# Reshaping a nanobody against a Sphingomonas PEP-CTERM protein

The target is a PEP-CTERM protein-sorting domain-containing protein from Sphingomonas. Its site consists of helices and adjoining loops, lined with nonpolar and uncharged polar side chains.

Target sequence: MRKFALAAAAAFAAVTLPGAASASVTITSYVGDPGFLTGTLHYTTANKTQDVGIGRFHLTGTEQPGNTAVDYFTYCADILNNIHTGSFDLISGSAFITDAAKRGQIITLLSNTNPLLAAATGATAKNISAATQMAIWEVLYETSGTYSLSGGNLFITGGNSAAARTLADTYLANLSGLWTNDGSQQLSVLYAKKNQSQIFLSAVPEPATWAMMIGGFGLVGGAMRRSRRKAAMPVLA

Starting nanobody: DVQLVESGGGLVQPGGSLRLSCAASESISSNDILAWYRQGPGEQRELVAVIISEDLTLYADSVKGRFTISRDNAKNMVYLLMSNLRPEDTAVYYCNRGANSPWGQGTQVTVSS

The two are predicted to dock like this:
Amino acid sequence: MRKFALAAAAAFAAVTLPGAASASVTITSYVGDPGFLTGTLHYTTANKTQDVGIGRFHLTGTEQPGNTAVDYFTYCADILNNIHTGSFDLISGSAFITDAAKRGQIITLLSNTNPLLAAATGATAKNISAATQMAIWEVLYETSGTYSLSGGNLFITGGNSAAARTLADTYLANLSGLWTNDGSQQLSVLYAKKNQSQIFLSAVPEPATWAMMIGGFGLVGGAMRRSRRKAAMPVLA
Amino acid sequence: DVQLVESGGGLVQPGGSLRLSCAASESISSNDILAWYRQGPGEQRELVAVIISEDLTLYADSVKGRFTISRDNAKNMVYLLMSNLRPEDTAVYYCNRGANSPWGQGTQVTVSS
């Protein structure tokens, strides 16, 4: 709460001036969490074929200014760069994915798969994690007009990802019908031009929550309840 | 909004079997990702089994080989057949169509001698 949810110390970030300006994040460690499945990524637009690990990352590092420890659960949003440690800019999803429909689809995808993954363990978690990663790649890079991990200009073959590929196609089908989002979440991006940009979901602050937090000391001072904190901006995967 | 109602829980001895049922208020699509979860006392809700199609099922390692998830789209039903039950399987079991769908009341399974 106080370290990552210390939005109170970043209360002036709520005026969004610092949020519009990039924060600097240095990533010092990255691992697959719950672990990767494998496959061969084909991106015909760039004549790319590469054996890859597929799944969610756990990144750790520090945010500047302040040298505050941070960690993130993220997905790869850049198939043209390999990930390594180093500096990233924390930017908005709208700055990175300008296509509002694609951005909305990724928000919908993560809103539905993050809770599923959080409840999963073992091989099931790896399949959910890898399926989410592949669906993100397909939304970002597929241009044929039809999402499919077995066709088009982005597809995956081989490895131990066959069940995850079937699951990802189901995710993609649900983006056009069954799945919704309630507008409470937005995308955040760890961006780097010569590193693998990473995406994750973050909360959109509600105006009513702001009003209640501002007025809360007044109401509590009236001998009511002793609420000490309100909604933070958590990024938990 | 689809409502999902769980039933079929109860008290059972170790090694026993139960079949849980989940009735949906609306038609279940072939694209639905249907799942059973459980929550033991003081624990977080955990994913037990997922069914996407008749051909794709995923299980938590702790139940793999003992539990079987299935669906009957014509009846709008999801099932969890639990075999060789253990005391650690004691929990409230929930069925859900996605994390953004409302949770039902669940059905209690108690494995005790």

All structures and binding changes here come from a computer model's assessment of the interface, not from measurement. Numbering runs sequentially along each chain, not by an antibody scheme, and residues belong to the binder unless labelled as the target's.

At the start, CDR1 sets I33 against target T170, Y171 and W179, while N31 makes a backbone hydrogen bond to target N174. In CDR2, I52 and L56 together cover target A163, T166, L167 and T170, with L58 and Y59 beside target T124. Framework Y37 and L47 meet target A119, and CDR3 reaches target N112 and P115.

## 1. I33L + I52F + L58Y

With I33L + I52F + L58Y, predicted affinity falls sharply. The original aliphatic residues all rest on target helices, I52 against target L167 and T170. Two aromatic rings and a differently branched leucine may fit poorly there, but the model finds no reliable arrangement for this candidate, so its contacts are unknown.

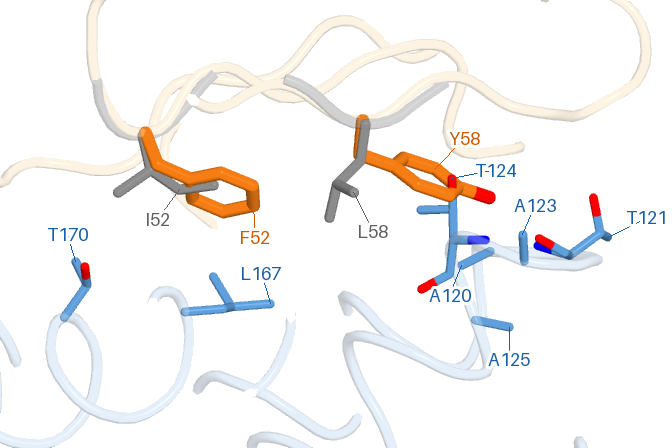
L58Y and I52F are overlaid on the earlier pose, old side chains in gray and new in orange, with target residues including T124, L167 and T170 in blue. Each close-up shows one of several predicted models, with close polar atoms joined by dashes; the description keeps to bonds found in a majority of the models.

## 2. L56I + L58R

Predicted affinity falls when CDR2 takes L56I + L58R. In the running best, L56 lies along target A163, T166 and L167, and L58 against target T124 and N127. The new placement is uncertain. Isoleucine branches nearer the backbone and arginine brings charge to an uncharged patch, so either could disturb the fit.

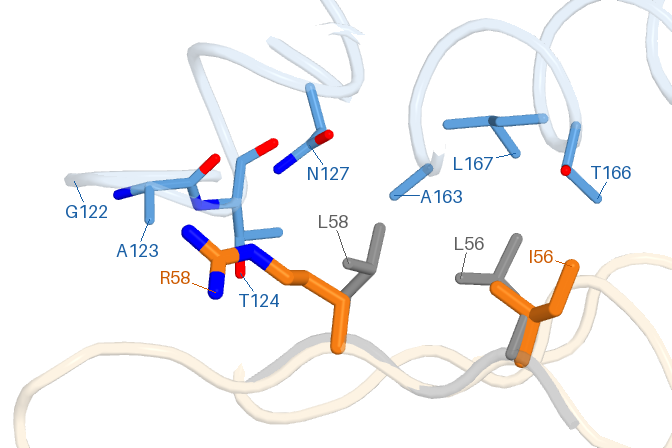
L58R and L56I are overlaid on the earlier pose near target T124, N127, A163 and T166.

## 3. I33A + L58Y

The pair I33A + L58Y makes predicted affinity fall steeply. Alanine probably cannot span the surface that I33 covers on target Y171 and W179, and no dependable complex emerges. However, L58Y also appears in candidate 1, so the tyrosine may share the blame.

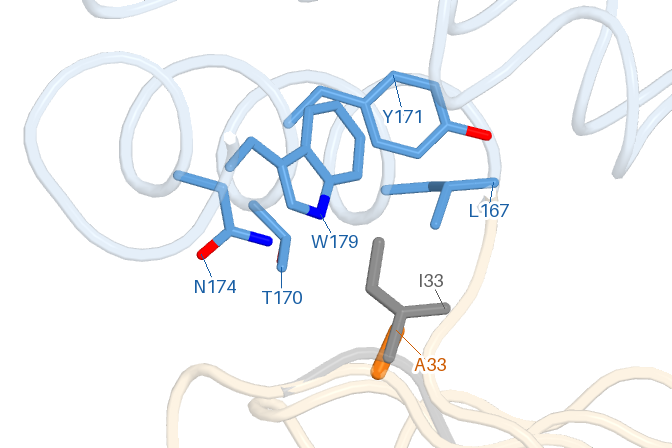
I33A is shown on the earlier pose beside target T170, Y171 and W179.

## 4. Y59T + N100K

With Y59T + N100K, predicted affinity rises sharply, and this candidate becomes the running best. In CDR2, the backbone hydrogen bond from Y59 to target T124 gives way to a light touch. In CDR3, N100 had a hydrogen bond to target N112, whereas the longer lysine grazes target S111, N112, T180 and D182.

CDR2 also resettles: I52 trades target T170 for T166, and L58 gains target A163. Attraction between lysine and the target's acidic D182 may help, but such faint contacts do not fully explain so large a gain, and neither substitution is tested alone.

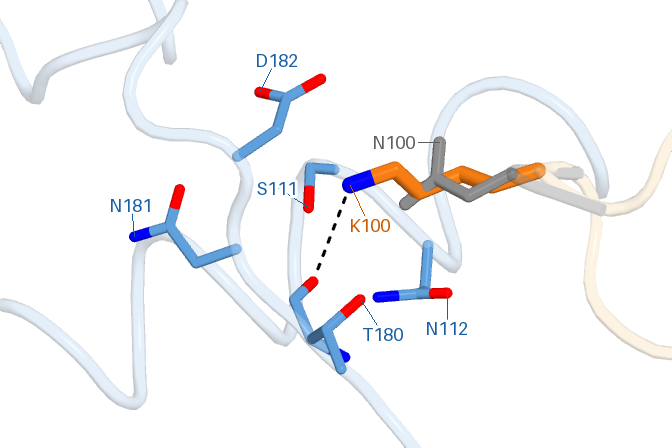
N100K is shown with target S111, N112, T180 and D182.

## 5. I33K + L56V

Adding I33K + L56V makes predicted affinity fall far below the new running best. There, I33 nestles among target L167, T170, Y171 and W179, where burying a lysine's charge would likely be costly. Valine also shortens the side chain facing target A163 and T166. The new contacts cannot be read with confidence.

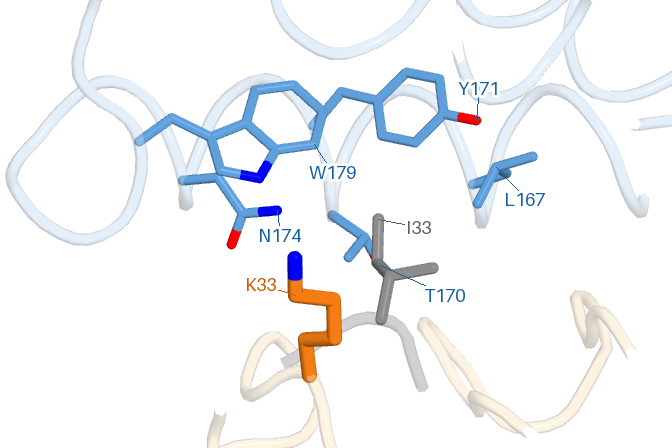
I33K appears among target L167, T170, Y171 and W179.

## 6. I52K + A99L

Predicted affinity falls heavily for I52K + A99L. Lysine replaces a nonpolar contact with target A163, T166 and L167, while leucine enlarges a CDR3 residue that only brushes target N112 and P115. Misplaced charge and crowding are both plausible, though the model cannot settle on a complex.

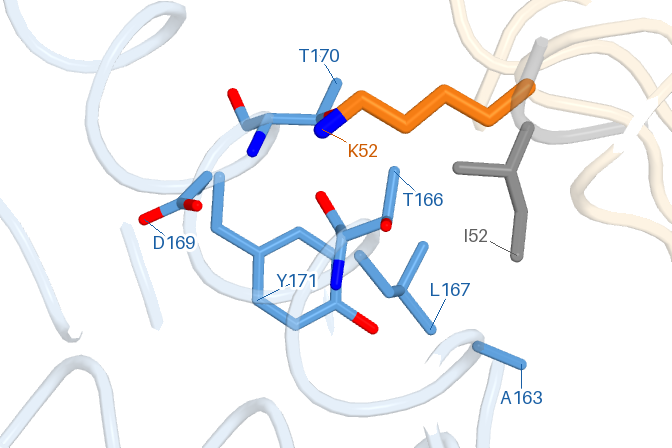
I52K is superimposed on the earlier pose near target A163, T166 and L167.

## 7. I33Q + R97Y

For I33Q + R97Y, the result is a large fall in predicted affinity. Glutamine offers a polar amide to the target's Y171 and W179 rings, which probably favor isoleucine's hydrocarbon. In CDR3, R97 only skims target L178, but replacing it could alter the loop. Where the binder now sits is unclear.

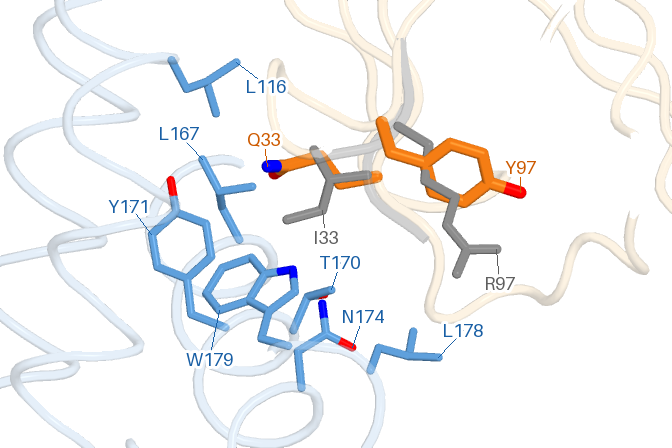
I33Q and R97Y are laid onto the earlier pose with target Y171, L178 and W179.

## 8. I52L + K100N

Under I52L + K100N, predicted affinity falls a long way. Leucine preserves the nonpolar character facing target A163, T166 and L167 but changes the shape, and asparagine removes the charge near target D182. This fits a useful role for K100, although with two substitutions and no trustworthy structure, the cause stays open.

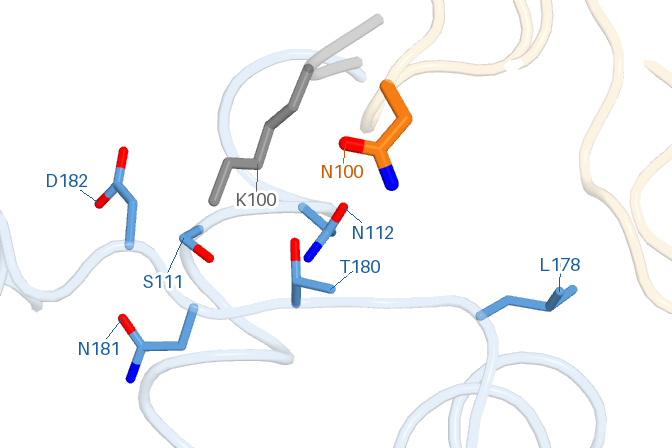
K100N is overlaid on the earlier pose beside target N112, T180 and D182.

## 9. D32E + T59V + A99S

Combining D32E + T59V + A99S makes predicted affinity fall sharply. Yet contacts mostly look closer. In CDR1, E32 leans on target L178, which D32 hardly reached. V59 makes the backbone hydrogen bond to target T124, S99 presses on target P115, and K100 settles against target N112, while L58 loses target A163. These contacts do not explain the fall.

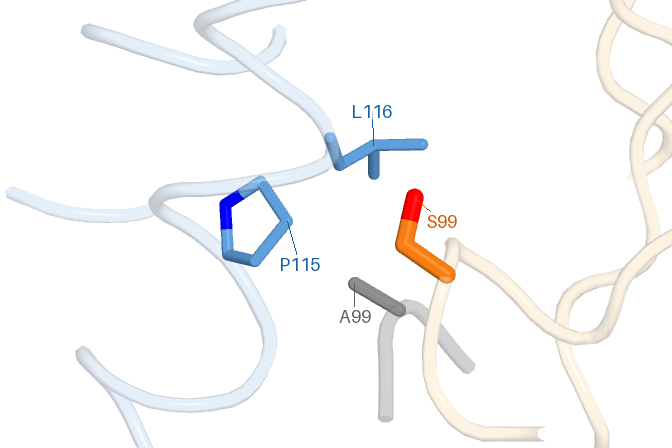
A99S is shown by target P115 and L116, with the old binder laid onto the new pose.

## 10. I52K + A99S

Predicted affinity falls steeply with I52K + A99S. As in candidate 6, lysine replaces the isoleucine lying on target A163, T166 and L167, and no credible complex results. The shared charge is a reasonable suspect, but serine, near target P115, also features in candidate 9's fall.

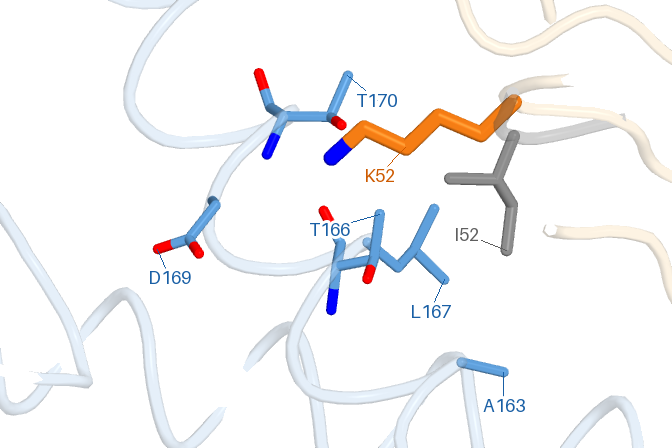
I52K is placed on the earlier pose alongside target T166, L167 and D169.

## 11. D32W + I52W + A99M

With D32W + I52W + A99M, which enlarges a residue in each CDR, predicted affinity falls greatly. D32 and A99 were only in glancing contact, but I52 already sat against the target helix carrying T166 and L167. Tryptophan may be too bulky there, though the predicted placement is too doubtful to tell.

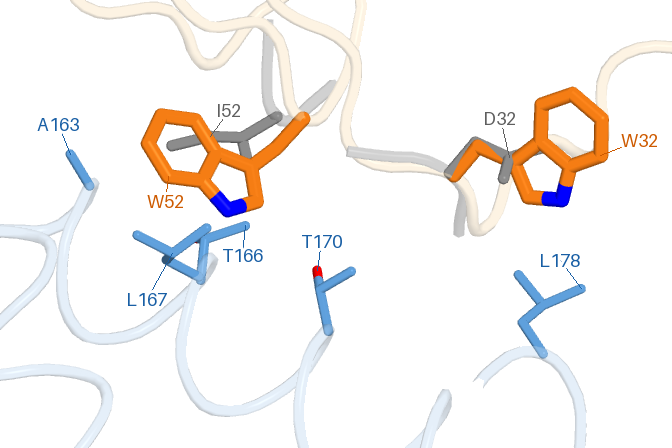
I52W and D32W are overlaid on the earlier pose near target T166, L167 and L178.

## 12. L56G + L58N + A99F

A steep fall in predicted affinity follows L56G + L58N + A99F. Glycine removes the side chain covering target A163 and T166, and asparagine puts a polar group where L58 met target T124, N127 and A163. CDR2 probably loses nonpolar packing, while phenylalanine may crowd target P115. No firm pose confirms either effect.

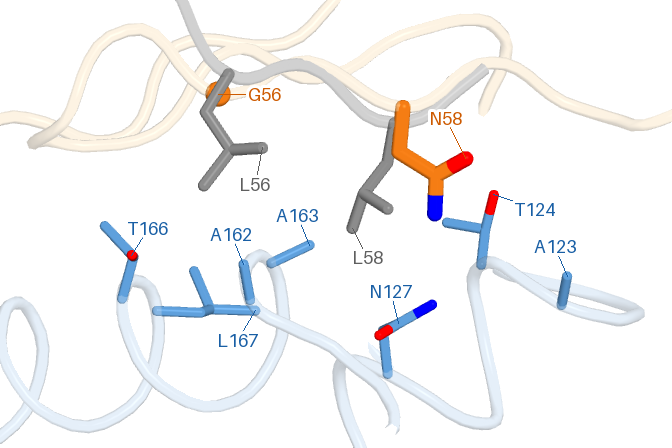
L58N and L56G are shown on the earlier pose with target T124, N127, A163 and T166.

## 13. N31A + L56M

Predicted affinity falls sharply for N31A + L56M. N31 reaches target N174 through a backbone hydrogen bond, which alanine could in principle keep, though it might reshape CDR1. Methionine is more flexible than leucine and may sit less snugly on target A163 and T166. The new interface remains unresolved.

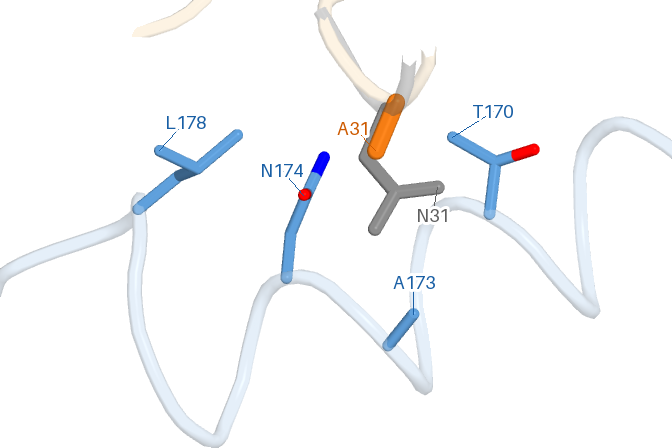
N31A is superimposed on the earlier pose near target A173, N174 and L178.

## 14. D32E + A99G

Predicted affinity rises for D32E + A99G, which replaces candidate 4 as the running best. The longer E32 rests on target L178, where D32 made only slight contact, and G99 stays lightly against target P115. Nearby, S29 gains target L178, G98 forms a backbone-to-backbone hydrogen bond with target L116, and K100 hydrogen-bonds to target N112.

In exchange, I33, L47 and I52 lose contact with target L167, L116 and T166, respectively. Glycine's flexibility may let CDR3 approach the helix more closely. D32E also occurs in candidate 9, so it does not guarantee a gain.

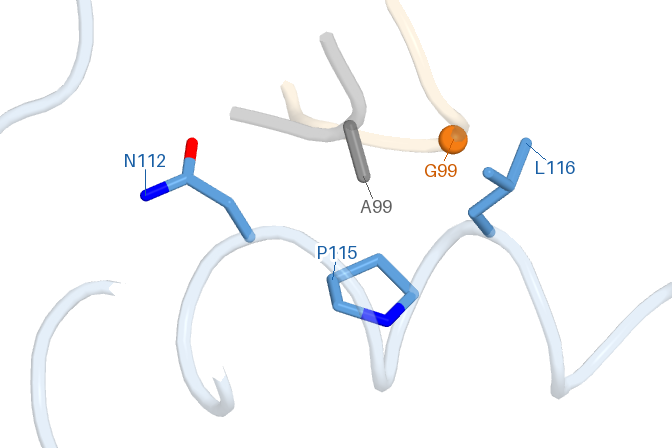
A99G is shown beside target N112, P115 and L116.

## 15. D55K + T57R + T59Y

With D55K + T57R + T59Y in CDR2, predicted affinity rises, and all three are carried forward. Positions 55 and 57 have no lasting target contact before or after. The backbone hydrogen bond to target T124, which T59 makes in candidate 14, persists with tyrosine. L56 takes over target L167 from I52, and L58 loses target N127. Added positive charge or an altered loop shape may help, but the contacts give no clear reason.

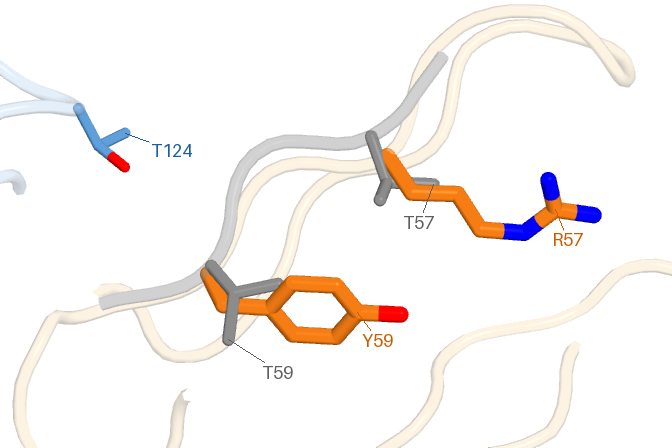
T59Y and T57R are shown with target T124.

## 16. I52H + L56I + G99A

The set I52H + L56I + G99A makes predicted affinity fall far below candidate 15. Histidine brings a polar ring to target T170, and isoleucine reshapes the contact with target A163, T166 and L167. Alanine may stiffen CDR3 near target P115. With no reliable complex, any of them could be responsible.

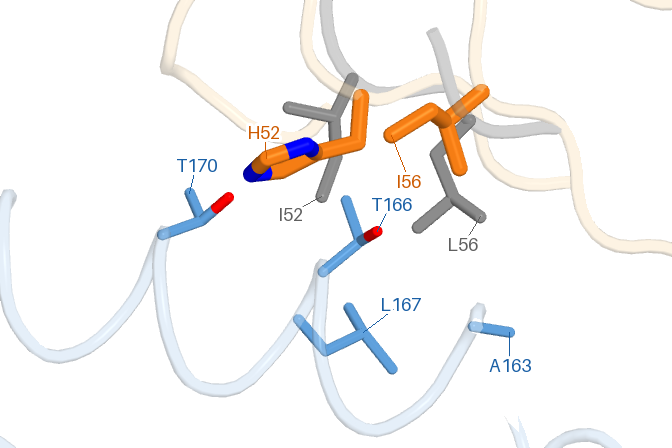
L56I and I52H are overlaid on the earlier pose by target A163, T166, L167 and T170.

## 17. I52Y + G99K

Predicted affinity falls heavily with I52Y + G99K. Tyrosine puts a large ring where I52 meets target T170, and lysine adds a long, charged chain where glycine just reaches target P115. Both could obstruct a close approach, although the model cannot place this candidate securely.

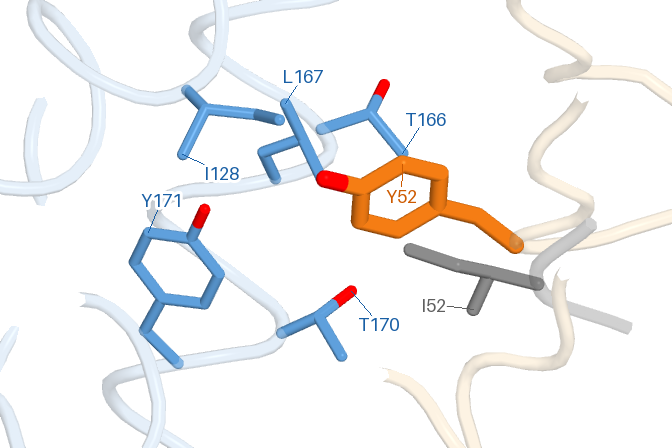
I52Y is laid onto the earlier pose near target L167, T170 and Y171.

## What this target wants from a binder

Candidate 15 is the overall best, with predicted affinity far above the start and a confidently modelled interface. It carries D32E + D55K + T57R + A99G + N100K, with position 59 back to tyrosine.

Final nanobody: DVQLVESGGGLVQPGGSLRLSCAASESISSNEILAWYRQGPGEQRELVAVIISEKLRLYADSVKGRFTISRDNAKNMVYLLMSNLRPEDTAVYYCNRGGKSPWGQGTQVTVSS

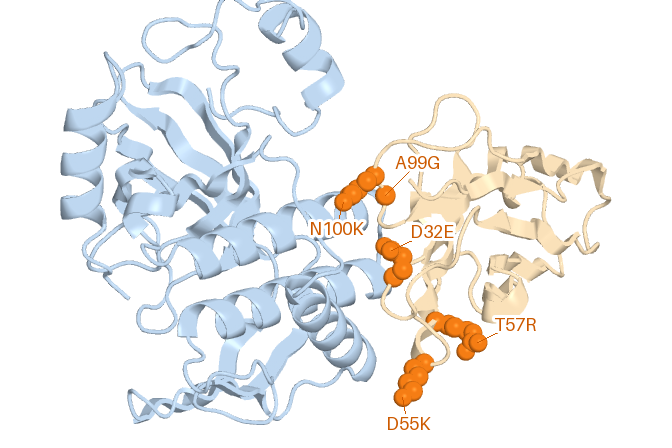
The final complex shows the target in pale blue and the binder in pale orange, with side chains that differ from the start as orange spheres.

The predictions favor keeping a core of medium-sized aliphatic side chains: I33 against target L116, T170, Y171 and W179, I52 on target T170, L56 along target A163, T166 and L167, and L58 on target T124. Every candidate that alters one of them loses predicted affinity, even with leucine and isoleucine exchanged, though none is changed alone. Y37 and L47, never varied, cover target A119.

Around this core, the favored design has backbone hydrogen bonds from N31, Y59 and G98 to target N174, T124 and L116, respectively. It also has a flexible glycine at 99, a lysine at 100 reaching target N112, and S29 and E32 near target L178, each substitution supported only in combination.

The predictions accept added charge at the margins, including positions 55 and 57. They argue against charge, polar groups, aromatic bulk or truncation in the aliphatic core, and against larger side chains at position 99.